# Changing a minibinder's interface with TTHA0372

The target is UPF0102 protein TTHA0372 from Thermaceae.

Target sequence: MGALRGRWAEEEALRFLLGKGYRLLWRNRRTPFGEVDLFMEKDGVYVVVEVKQRASARFGAPLEAITPGKVRRLLQSARFLLGRDDLPVRLEAVLVHGTPKDFRLEHLVLEL

Starting minibinder sequence: QSEEEKRQMKAMVKKAKEQIKELREKMKKTSSIKHQIMYLEEIIELVKSAKAFLKENGGDSDELEEELEEDEELLEELRRRARQ

This is the structural model for those sequences.
Amino acid sequence: MGALRGRWAEEEALRFLLGKGYRLLWRNRRTPFGEVDLFMEKDGVYVVVEVKQRASARFGAPLEAITPGKVRRLLQSARFLLGRDDLPVRLEAVLVHGTPKDFRLEHLVLEL
Amino acid sequence: QSEEEKRQMKAMVKKAKEQIKELREKMKKTSSIKHQIMYLEEIIELVKSAKAFLKENGGDSDELEEELEEDEELLEELRRRARQ
């Protein structure tokens, strides 16, 4: 439990996606364009998954948006990790709301 | 094998630097302070990423560190002007 305190949201997102039939290829991989939280595969398609943690459901707290610049950097990172640029890549996000003892997940497919 | 990996990493850092250069050109072409801030924010993220990548792989990151410092100072100045 203590070893996972700083990464609990990512571990829950990973478990959730593995349960949905995703396969993990790499995690927390740095590239010249940024860091990829989870790099996965589902039904023959490569998937970059961004994990976003929200510690609170506090009223009025804004959700950090994934900007077009971030989308571009995630795609560039995927191509770096694959070593090629001719394969389709899907971008997804898992939003983890709450605390380790009381949380919920949202799973989103991001438009390219 | 190790020398080839170093060449590939240098090529990928070069690609990131070329993208930074393209963004700087776009920033020069606009007079919109809002757009200048938008481009500079993206530049800073790429400079940070390329710098961190070089450091992890034993590369020379001094130039990118200098660029980052200059870009962060400029961003602070642009944001101050945008609030006026």
């Amino acid at each position: 439990m203590g070893a996972l305190r700083g990464r609990w949201a990512e571990e829950e997102a990973l478990r959730f996606l593995l349960g949905k039939g995703y396969r993990l290829l790499w995690r927390n991989r740095r590239t010249p364009f940024g860091e990829v939280d989870l790099f996965m595969e589902k039904d023959g398609v490569y998937v970059v998954v961004e994990v976003k943690q929200r510690a609170s459901a506090r009223f009025g707290a804004p959700l950090e948006a994934i900007t077009p610049g971030k989308v571009r950097r995630l795609l560039q990172s995927a191509r770096f990790l694959l070593g090629r640029d001719d394969l389709p890549v899907r971008l997804e996000a898992v939003l983890v709301h709450g605390t380790p003892k009381d949380f919920r997940l949202e799973h989103l497919v991001l438009e390219l | 094998q190790s020398e080839e990996e170093k060449r590939q990493m240098k090529a990928m850092v070069k690609k990131a630097k070329e993208q930074i250069k393209e963004l700087r050109e776009k920033m020069k072409k606009t007079s919109s302070i809002k757009h200048q801030i938008m481009y500079l924010e993206e530049i800073i993220e790429l400079v940070k990423s390329a710098k961190a990548f070089l450091k992890e792989n034993g590369g020379d990151s001094d130039e990118l560190e200098e660029e980052l410092e200059e870009d962060e100072e400029l961003l602070e100045e642009l944001r101050r002007r945008a609030r006026q």

All structures and shifts in binding described here are computed predictions, not measurements.

## Round 1: Val13Ala/Leu46Phe

With Val13Ala/Leu46Phe, the modelled interface deteriorates sharply relative to the parent, the best design so far, which here is the starting sequence. Leu46, on the binder's second helix, rests against target Phe33 and Arg73, while Val13, on its first helix, only grazes target Pro32. The variant has no reliable bound pose. A rigid ring may not fit where leucine does, though alanine could also loosen the binder's own packing.

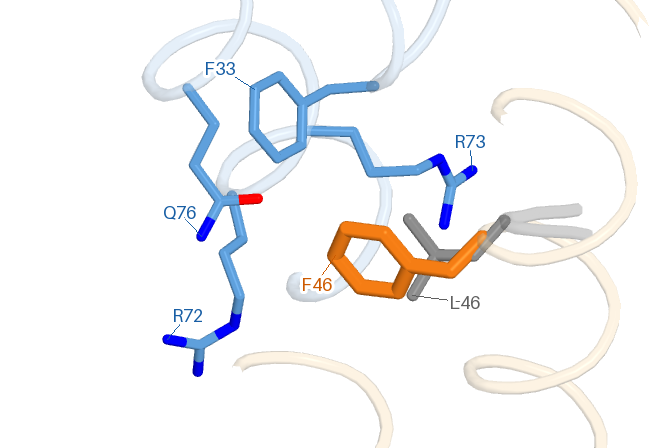
Leu46Phe beside target Phe33, Arg72, Arg73 and Gln76, with the old side chain gray, the new one orange and target residues blue. Here and below, any dashes link polar atoms that lie close in one sampled model; the text follows the consensus of the predictions, so the two can differ.

## Round 2: Leu46Trp/Phe53Leu

Leu46Trp/Phe53Leu is strongly disfavored by the calculation. The parent's Phe53, also on the second helix, covers target Thr31, Pro32 and Phe80. Leucine gives up that broad aromatic face, while tryptophan adds bulk beside target Phe33. Either could explain why the binder can no longer be placed with confidence.

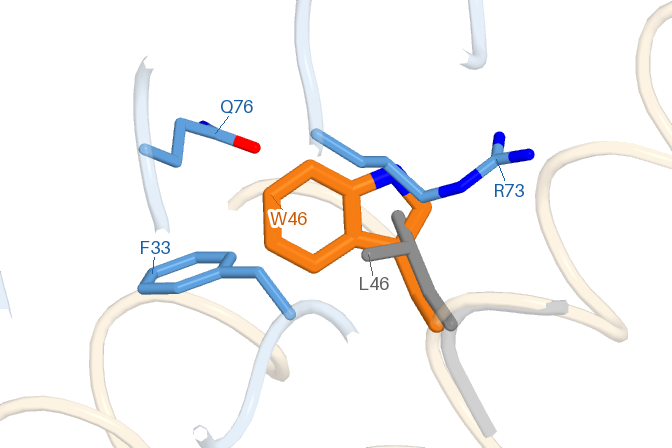
Leu46Trp overlaid on the parent's pose, near target Phe33, Arg73 and Gln76.

## Round 3: Ser49Gly

The single change Ser49Gly makes the modelled interface deteriorate. Binder Ser49 lies against target Phe33, and without it no dependable pose emerges. Glycine removes the side chain and makes the backbone more flexible, so the cost may lie in both packing and helix stability.

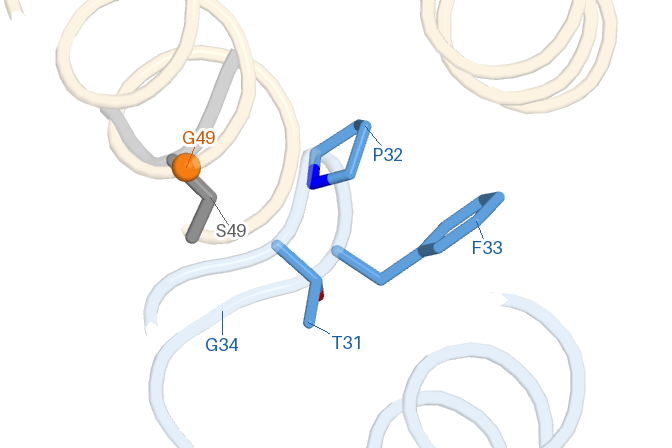
Ser49Gly with target Thr31, Pro32, Phe33 and Gly34.

## Round 4: Ala16Glu/Leu46Met

The calculation heavily disfavors Ala16Glu/Leu46Met. Binder Ala16 and Leu46 meet target Phe33 from different helices. Methionine stays hydrophobic, but glutamate brings extra length and a charge that is costly to bury against a ring. That makes it a plausible culprit, although the changes are not separated and the variant's placement is uncertain.

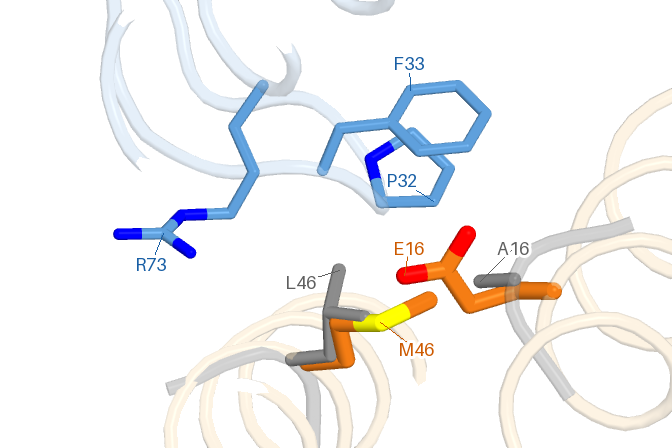
Ala16Glu/Leu46Met around target Pro32, Phe33 and Arg73.

## Round 5: Phe53Val/Glu56Pro

Phe53Val/Glu56Pro brings a large deterioration in the modelled interface. The parent's Glu56 lies along target Arg30 and forms a salt bridge with it. Proline cannot pair with that charge and tends to break helices, while valine has much less surface than phenylalanine to offer target Pro32 and Phe80. No convincing complex is predicted.

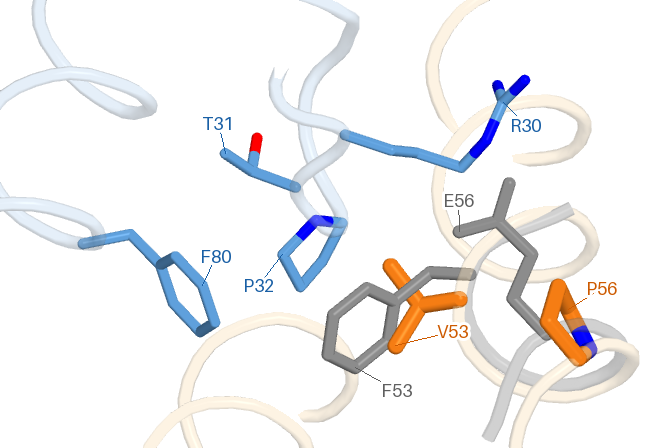
Phe53Val/Glu56Pro superimposed on the parent's pose, with target Arg30, Thr31, Pro32 and Phe80.

## Round 6: Met12Tyr/Ala50Val

Met12Tyr/Ala50Val is disfavored by the calculation. In the parent, Met12 reaches from the first helix to target Pro32, Phe33 and Phe80, and the backbone of binder Ala50 hydrogen-bonds to that of target Pro32. The variant's pose is unresolved. Tyrosine may be too bulky here, and valine, which branches close to the backbone, suits a helix less well than alanine.

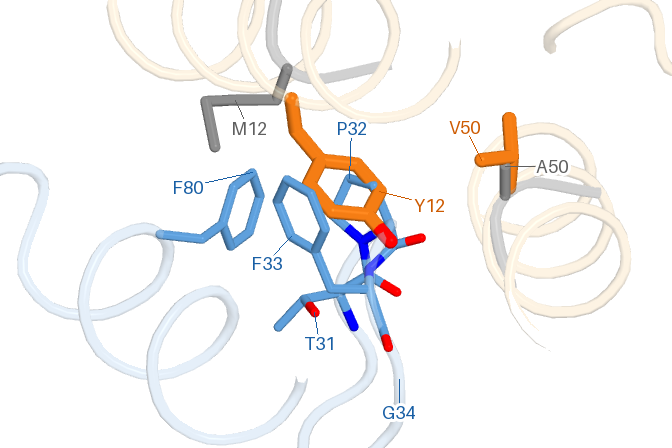
Met12Tyr/Ala50Val placed on the parent's pose, near target Pro32, Phe33 and Phe80.

## Round 7: Ala16Ile/Glu56Phe

The modelled interface deteriorates markedly with Ala16Ile/Glu56Phe. Isoleucine may crowd target Phe33 where alanine fits, and phenylalanine cannot replace the salt bridge to target Arg30. Aromatic rings can stack on arginine, but there is no trustworthy pose to suggest such compensation here.

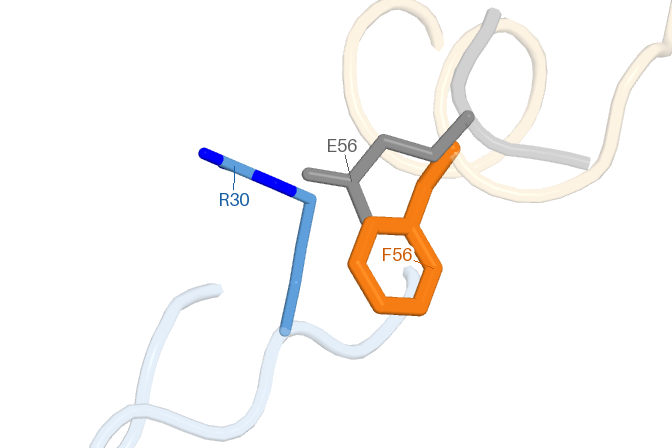
Glu56Phe overlaid on the parent's pose, beside target Arg30.

## Round 8: Ser49Ala/Glu56Ala

The calculation strongly disfavors Ser49Ala/Glu56Ala. The binder loses a hydroxyl near target Phe33 and the carboxylate that pairs with target Arg30, and it finds no clear binding position. Alanine is small and suits helices, so lost interactions are a likelier cause than crowding, with the salt bridge a candidate that is not tested alone.

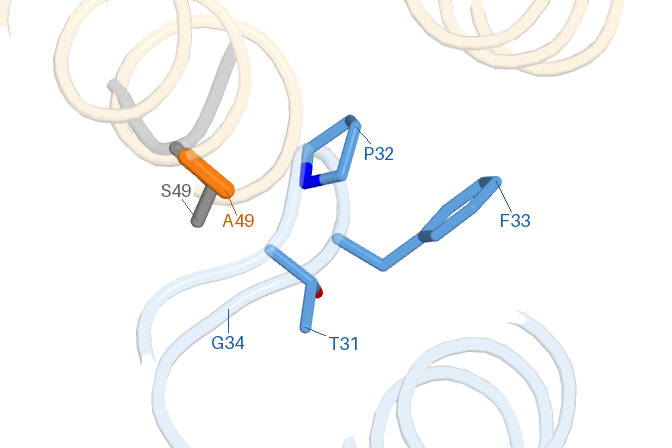
Ser49Ala mapped onto the parent's pose, with target Thr31 through Gly34.

## Round 9: Lys15Arg/Ala50Met

Under Lys15Arg/Ala50Met, the modelled interface deteriorates. Binder Lys15 only brushes target Phe33, and arginine preserves its charge. Methionine adds a long side chain where the binder's backbone bonds to target Pro32. With the variant's pose uncertain, the contacts do not explain the loss.

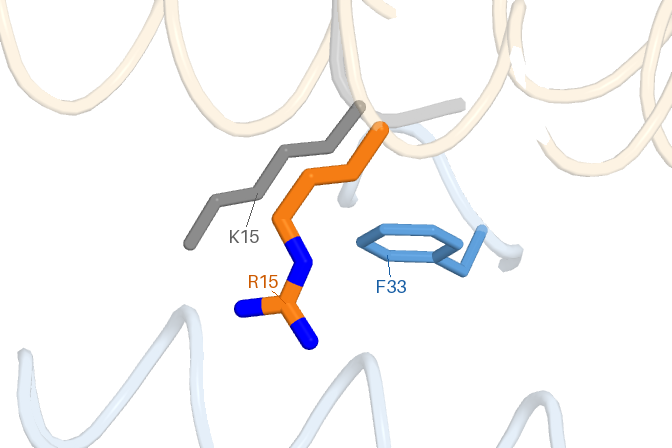
Lys15Arg next to target Phe33.

## Round 10: Ala50Leu

The single change Ala50Leu improves the modelled interface, and this variant becomes the parent. Binder Leu50 keeps the backbone hydrogen bond to target Pro32 and now also packs against that residue. Leucine is comfortable in a helix, and its hydrophobic tip probably complements the proline ring. Valine and methionine were tried here only alongside other changes, so their own merits remain unknown.

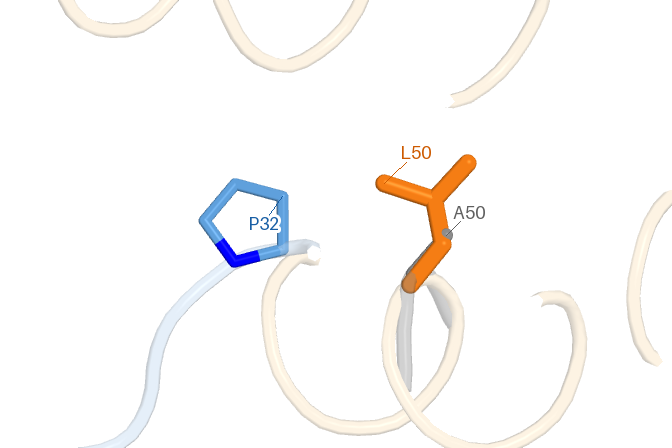
Ala50Leu next to target Pro32.

## Round 11: Ala16Val/Phe53Leu

Against the new parent, Ala16Val/Phe53Leu is heavily disfavored by the calculation. Valine enlarges the side chain facing target Phe33, while leucine removes the ring that spans target Thr31, Pro32 and Phe80. Both replacements are hydrophobic, yet no reliable pose results, which suggests that shape matters at one or both sites.

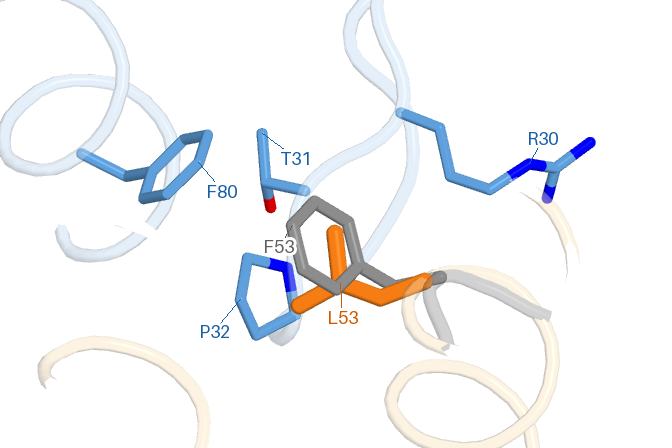
Phe53Leu superimposed on the parent's pose, with target Arg30, Thr31, Pro32 and Phe80.

## Round 12: Val13Asn/Glu42Gln

Val13Asn/Glu42Gln makes the modelled interface deteriorate steeply. Binder Glu42, which initially pairs with target Arg72, in this parent touches target Gly69 and forms a salt bridge with target Arg73. Glutamine has a similar shape but no charge. Binder Val13 hardly meets the target, so any harm from polar asparagine may come through the binder's fold. The predicted complex is too uncertain to distinguish these explanations.

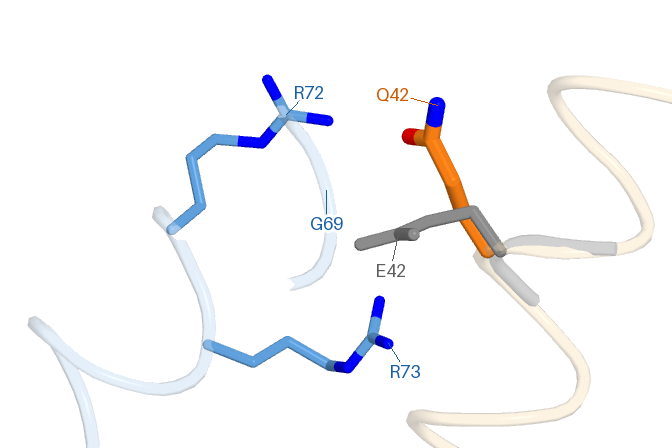
Glu42Gln placed on the parent's pose, near target Gly69, Arg72 and Arg73.

## Round 13: Ser49Leu/Leu50Trp

Ser49Leu/Leu50Trp is disfavored by a wide margin in the calculation. These binder neighbors sit against target Phe33 and Pro32, respectively, and enlarging both leaves no credible pose. The two backbones come close enough here to hydrogen-bond, so the added bulk may push the helix off the target's loop.

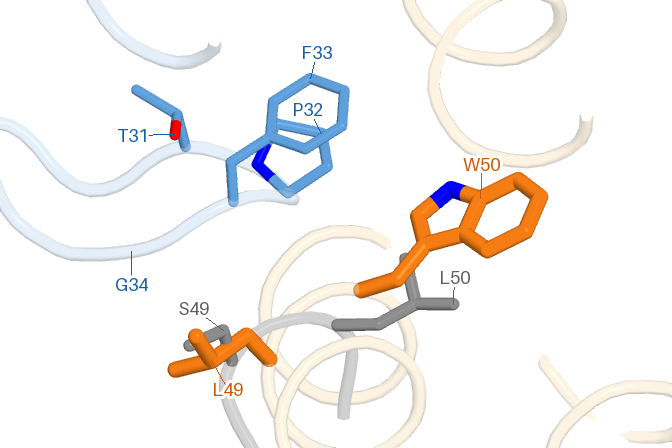
Ser49Leu/Leu50Trp alongside target Thr31, Pro32, Phe33 and Gly34.

## Round 14: Met12Gly/Glu18Arg

With Met12Gly/Glu18Arg, the modelled interface improves greatly, and both changes are carried forward. The parent's Met12 presses on target Phe33 and Phe80, whereas glycine only skims those rings and target Pro32. Binder position 18, also on the first helix, makes no lasting target contact before or after.

The contacts alone do not account for the gain. Removing methionine may let the helix settle closer to the target, or the charge reversal may act within the binder. Neither change can be given the credit alone.

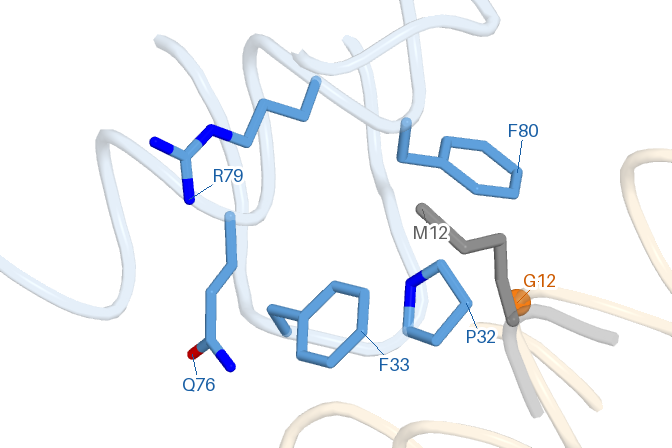
Met12Gly among target Pro32, Phe33, Gln76, Arg79 and Phe80.

## Round 15: Ala16Phe

The calculation strongly disfavors Ala16Phe. The methyl group of binder Ala16 sits against target Phe33. A second ring might in principle stack there, but the variant has no well-defined pose. Since this change comes alone, it suggests that the site has room only for a small side chain, consistent with the earlier variants carrying glutamate, isoleucine and valine.

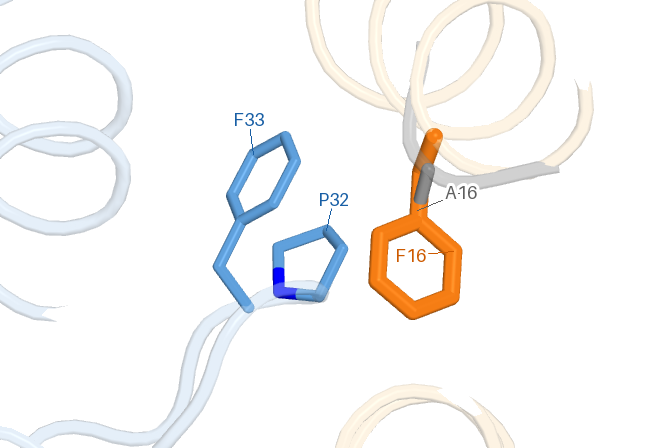
Ala16Phe overlaid on the parent's pose, beside target Pro32 and Phe33.

## Round 16: Leu46Ile/Phe53Leu

A large deterioration of the modelled interface follows Leu46Ile/Phe53Leu. Binder Ile46 loses leucine's packing on target Phe33 and only grazes target Pro32 and Arg73. Binder Leu53 still meets target Arg30 and Pro32 but no longer reaches Thr31 or Phe80.

Elsewhere, binder Met9 gains contact with target Pro32 and Phe80, and binder Ser49 hydrogen-bonds to the backbone of target Gly34, while the backbone bond between binder Leu50 and target Pro32 disappears. The binder seems to shift, and its new contacts apparently do not repay the losses.

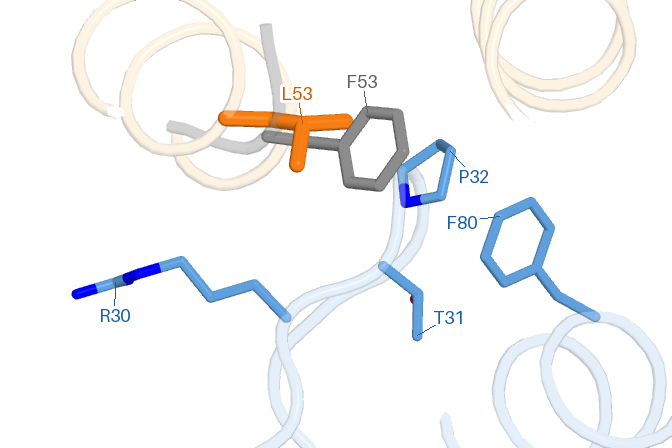
Phe53Leu with target Arg30, Thr31, Pro32 and Phe80.

## Round 17: Gln8Asn/Gln19Met

Gln8Asn/Gln19Met is favored by the calculation and becomes the parent. On the binder's first helix, the shorter Asn8 retains the hydrogen bond to the backbone of target Phe80 and adds packing against that residue. Binder Met19 trades a hydrogen bond to target Gln76 for packing on both Gln76 and Phe33. A flexible, nonpolar side chain plausibly helps cover the aromatic ring, though either change could supply the gain.

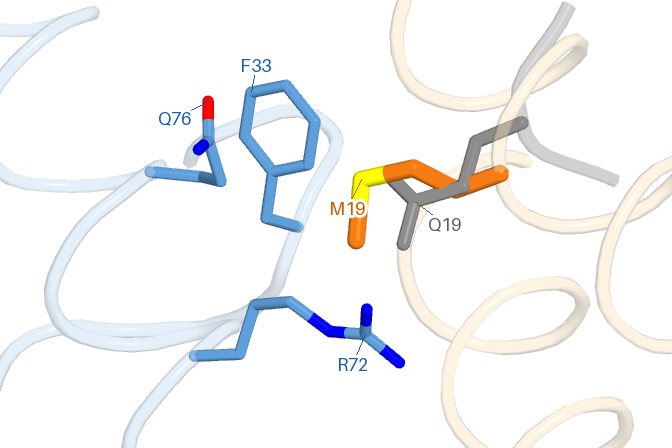
Gln19Met near target Phe33, Arg72 and Gln76.

## Round 18: Asn8His/Ser49Gly

Asn8His/Ser49Gly leaves the modelled interface essentially unchanged, so the parent stays. Histidine reproduces asparagine's hydrogen bond and packing at target Phe80. Binder Gly49 loses serine's contact with target Phe33 and lightly touches target Thr31, Pro32 and Gly34. Binder Leu46 also comes off target Phe33, and binder Leu50 loses its backbone bond.

Why these losses cost so little is unclear. Ser49Gly alone was disfavored in round 3, so histidine may compensate, or this parent may be more tolerant.

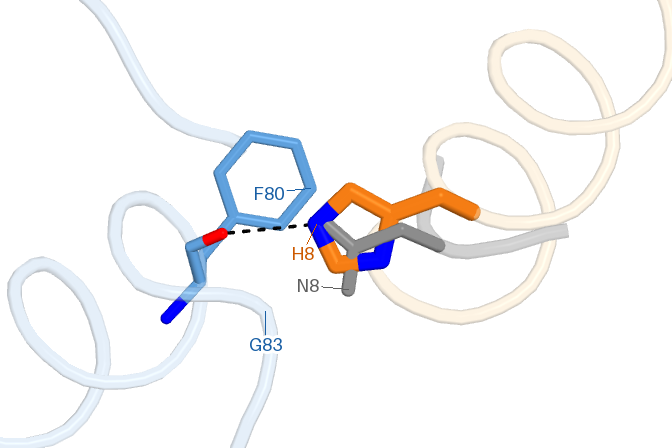
Asn8His beside target Phe80 and Gly83.

## Round 19: Ala16Phe

When Ala16Phe is tried on the current parent, the modelled interface again deteriorates sharply. Binder Ala16 now nestles against both Pro32 and Phe33 of the target, and with phenylalanine the binder cannot be reliably positioned. The intervening changes to the first helix appear to have opened no room for a ring.

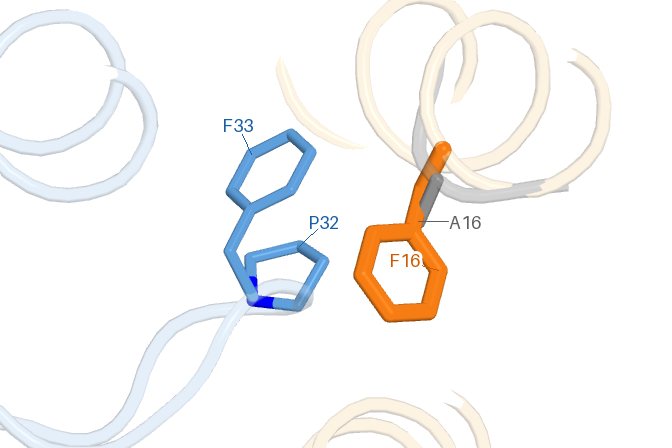
Ala16Phe mapped onto the parent's pose, with target Pro32 and Phe33.

## The final design and what the target wants

The best design is the one from round 17, which the calculation favors far above the start. It carries Gln8Asn/Met12Gly/Glu18Arg/Gln19Met/Ala50Leu.

Final sequence: QSEEEKRNMKAGVKKAKRMIKELREKMKKTSSIKHQIMYLEEIIELVKSLKAFLKENGGDSDELEEELEEDEELLEELRRRARQ

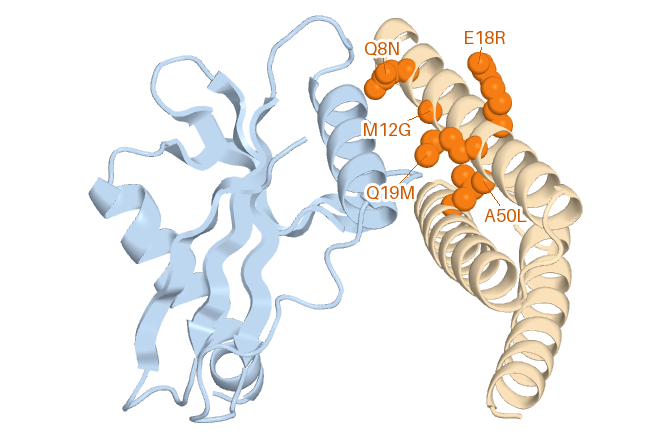
The whole final complex, with the target pale blue, the binder pale orange and side chains that differ from the start as orange spheres.

The predictions favor a close, largely nonpolar fit around the target's Pro32 and Phe33 loop. On the binder's first helix, that means a small Ala16, with the longer Lys15 and Met19 also lying against target Phe33. Glycine at binder position 12 is favored in combination with Arg18. Binder position 8 suits a hydrogen-bond donor, such as asparagine, that can reach the backbone of target Phe80.

On the second helix, the calculation prefers leucine at position 46 against target Phe33 and Arg73, a small residue such as serine at 49, and leucine at 50, the only gain traced to a single change. An aromatic Phe53 on the binder spans target Arg30, Thr31, Pro32 and Phe80. At the edges, binder Glu56 supplies a negative charge for target Arg30, binder Ala52 rests on the same arginine, and binder Glu45 lies against target Arg73.

The clearest thing to avoid is bulk at binder position 16. The predictions also disfavor variants that replace the binder's Leu46 or Phe53, enlarge positions 49 and 50 together, or remove the charge of its Glu42 or Glu56, although those lessons all rest on paired changes.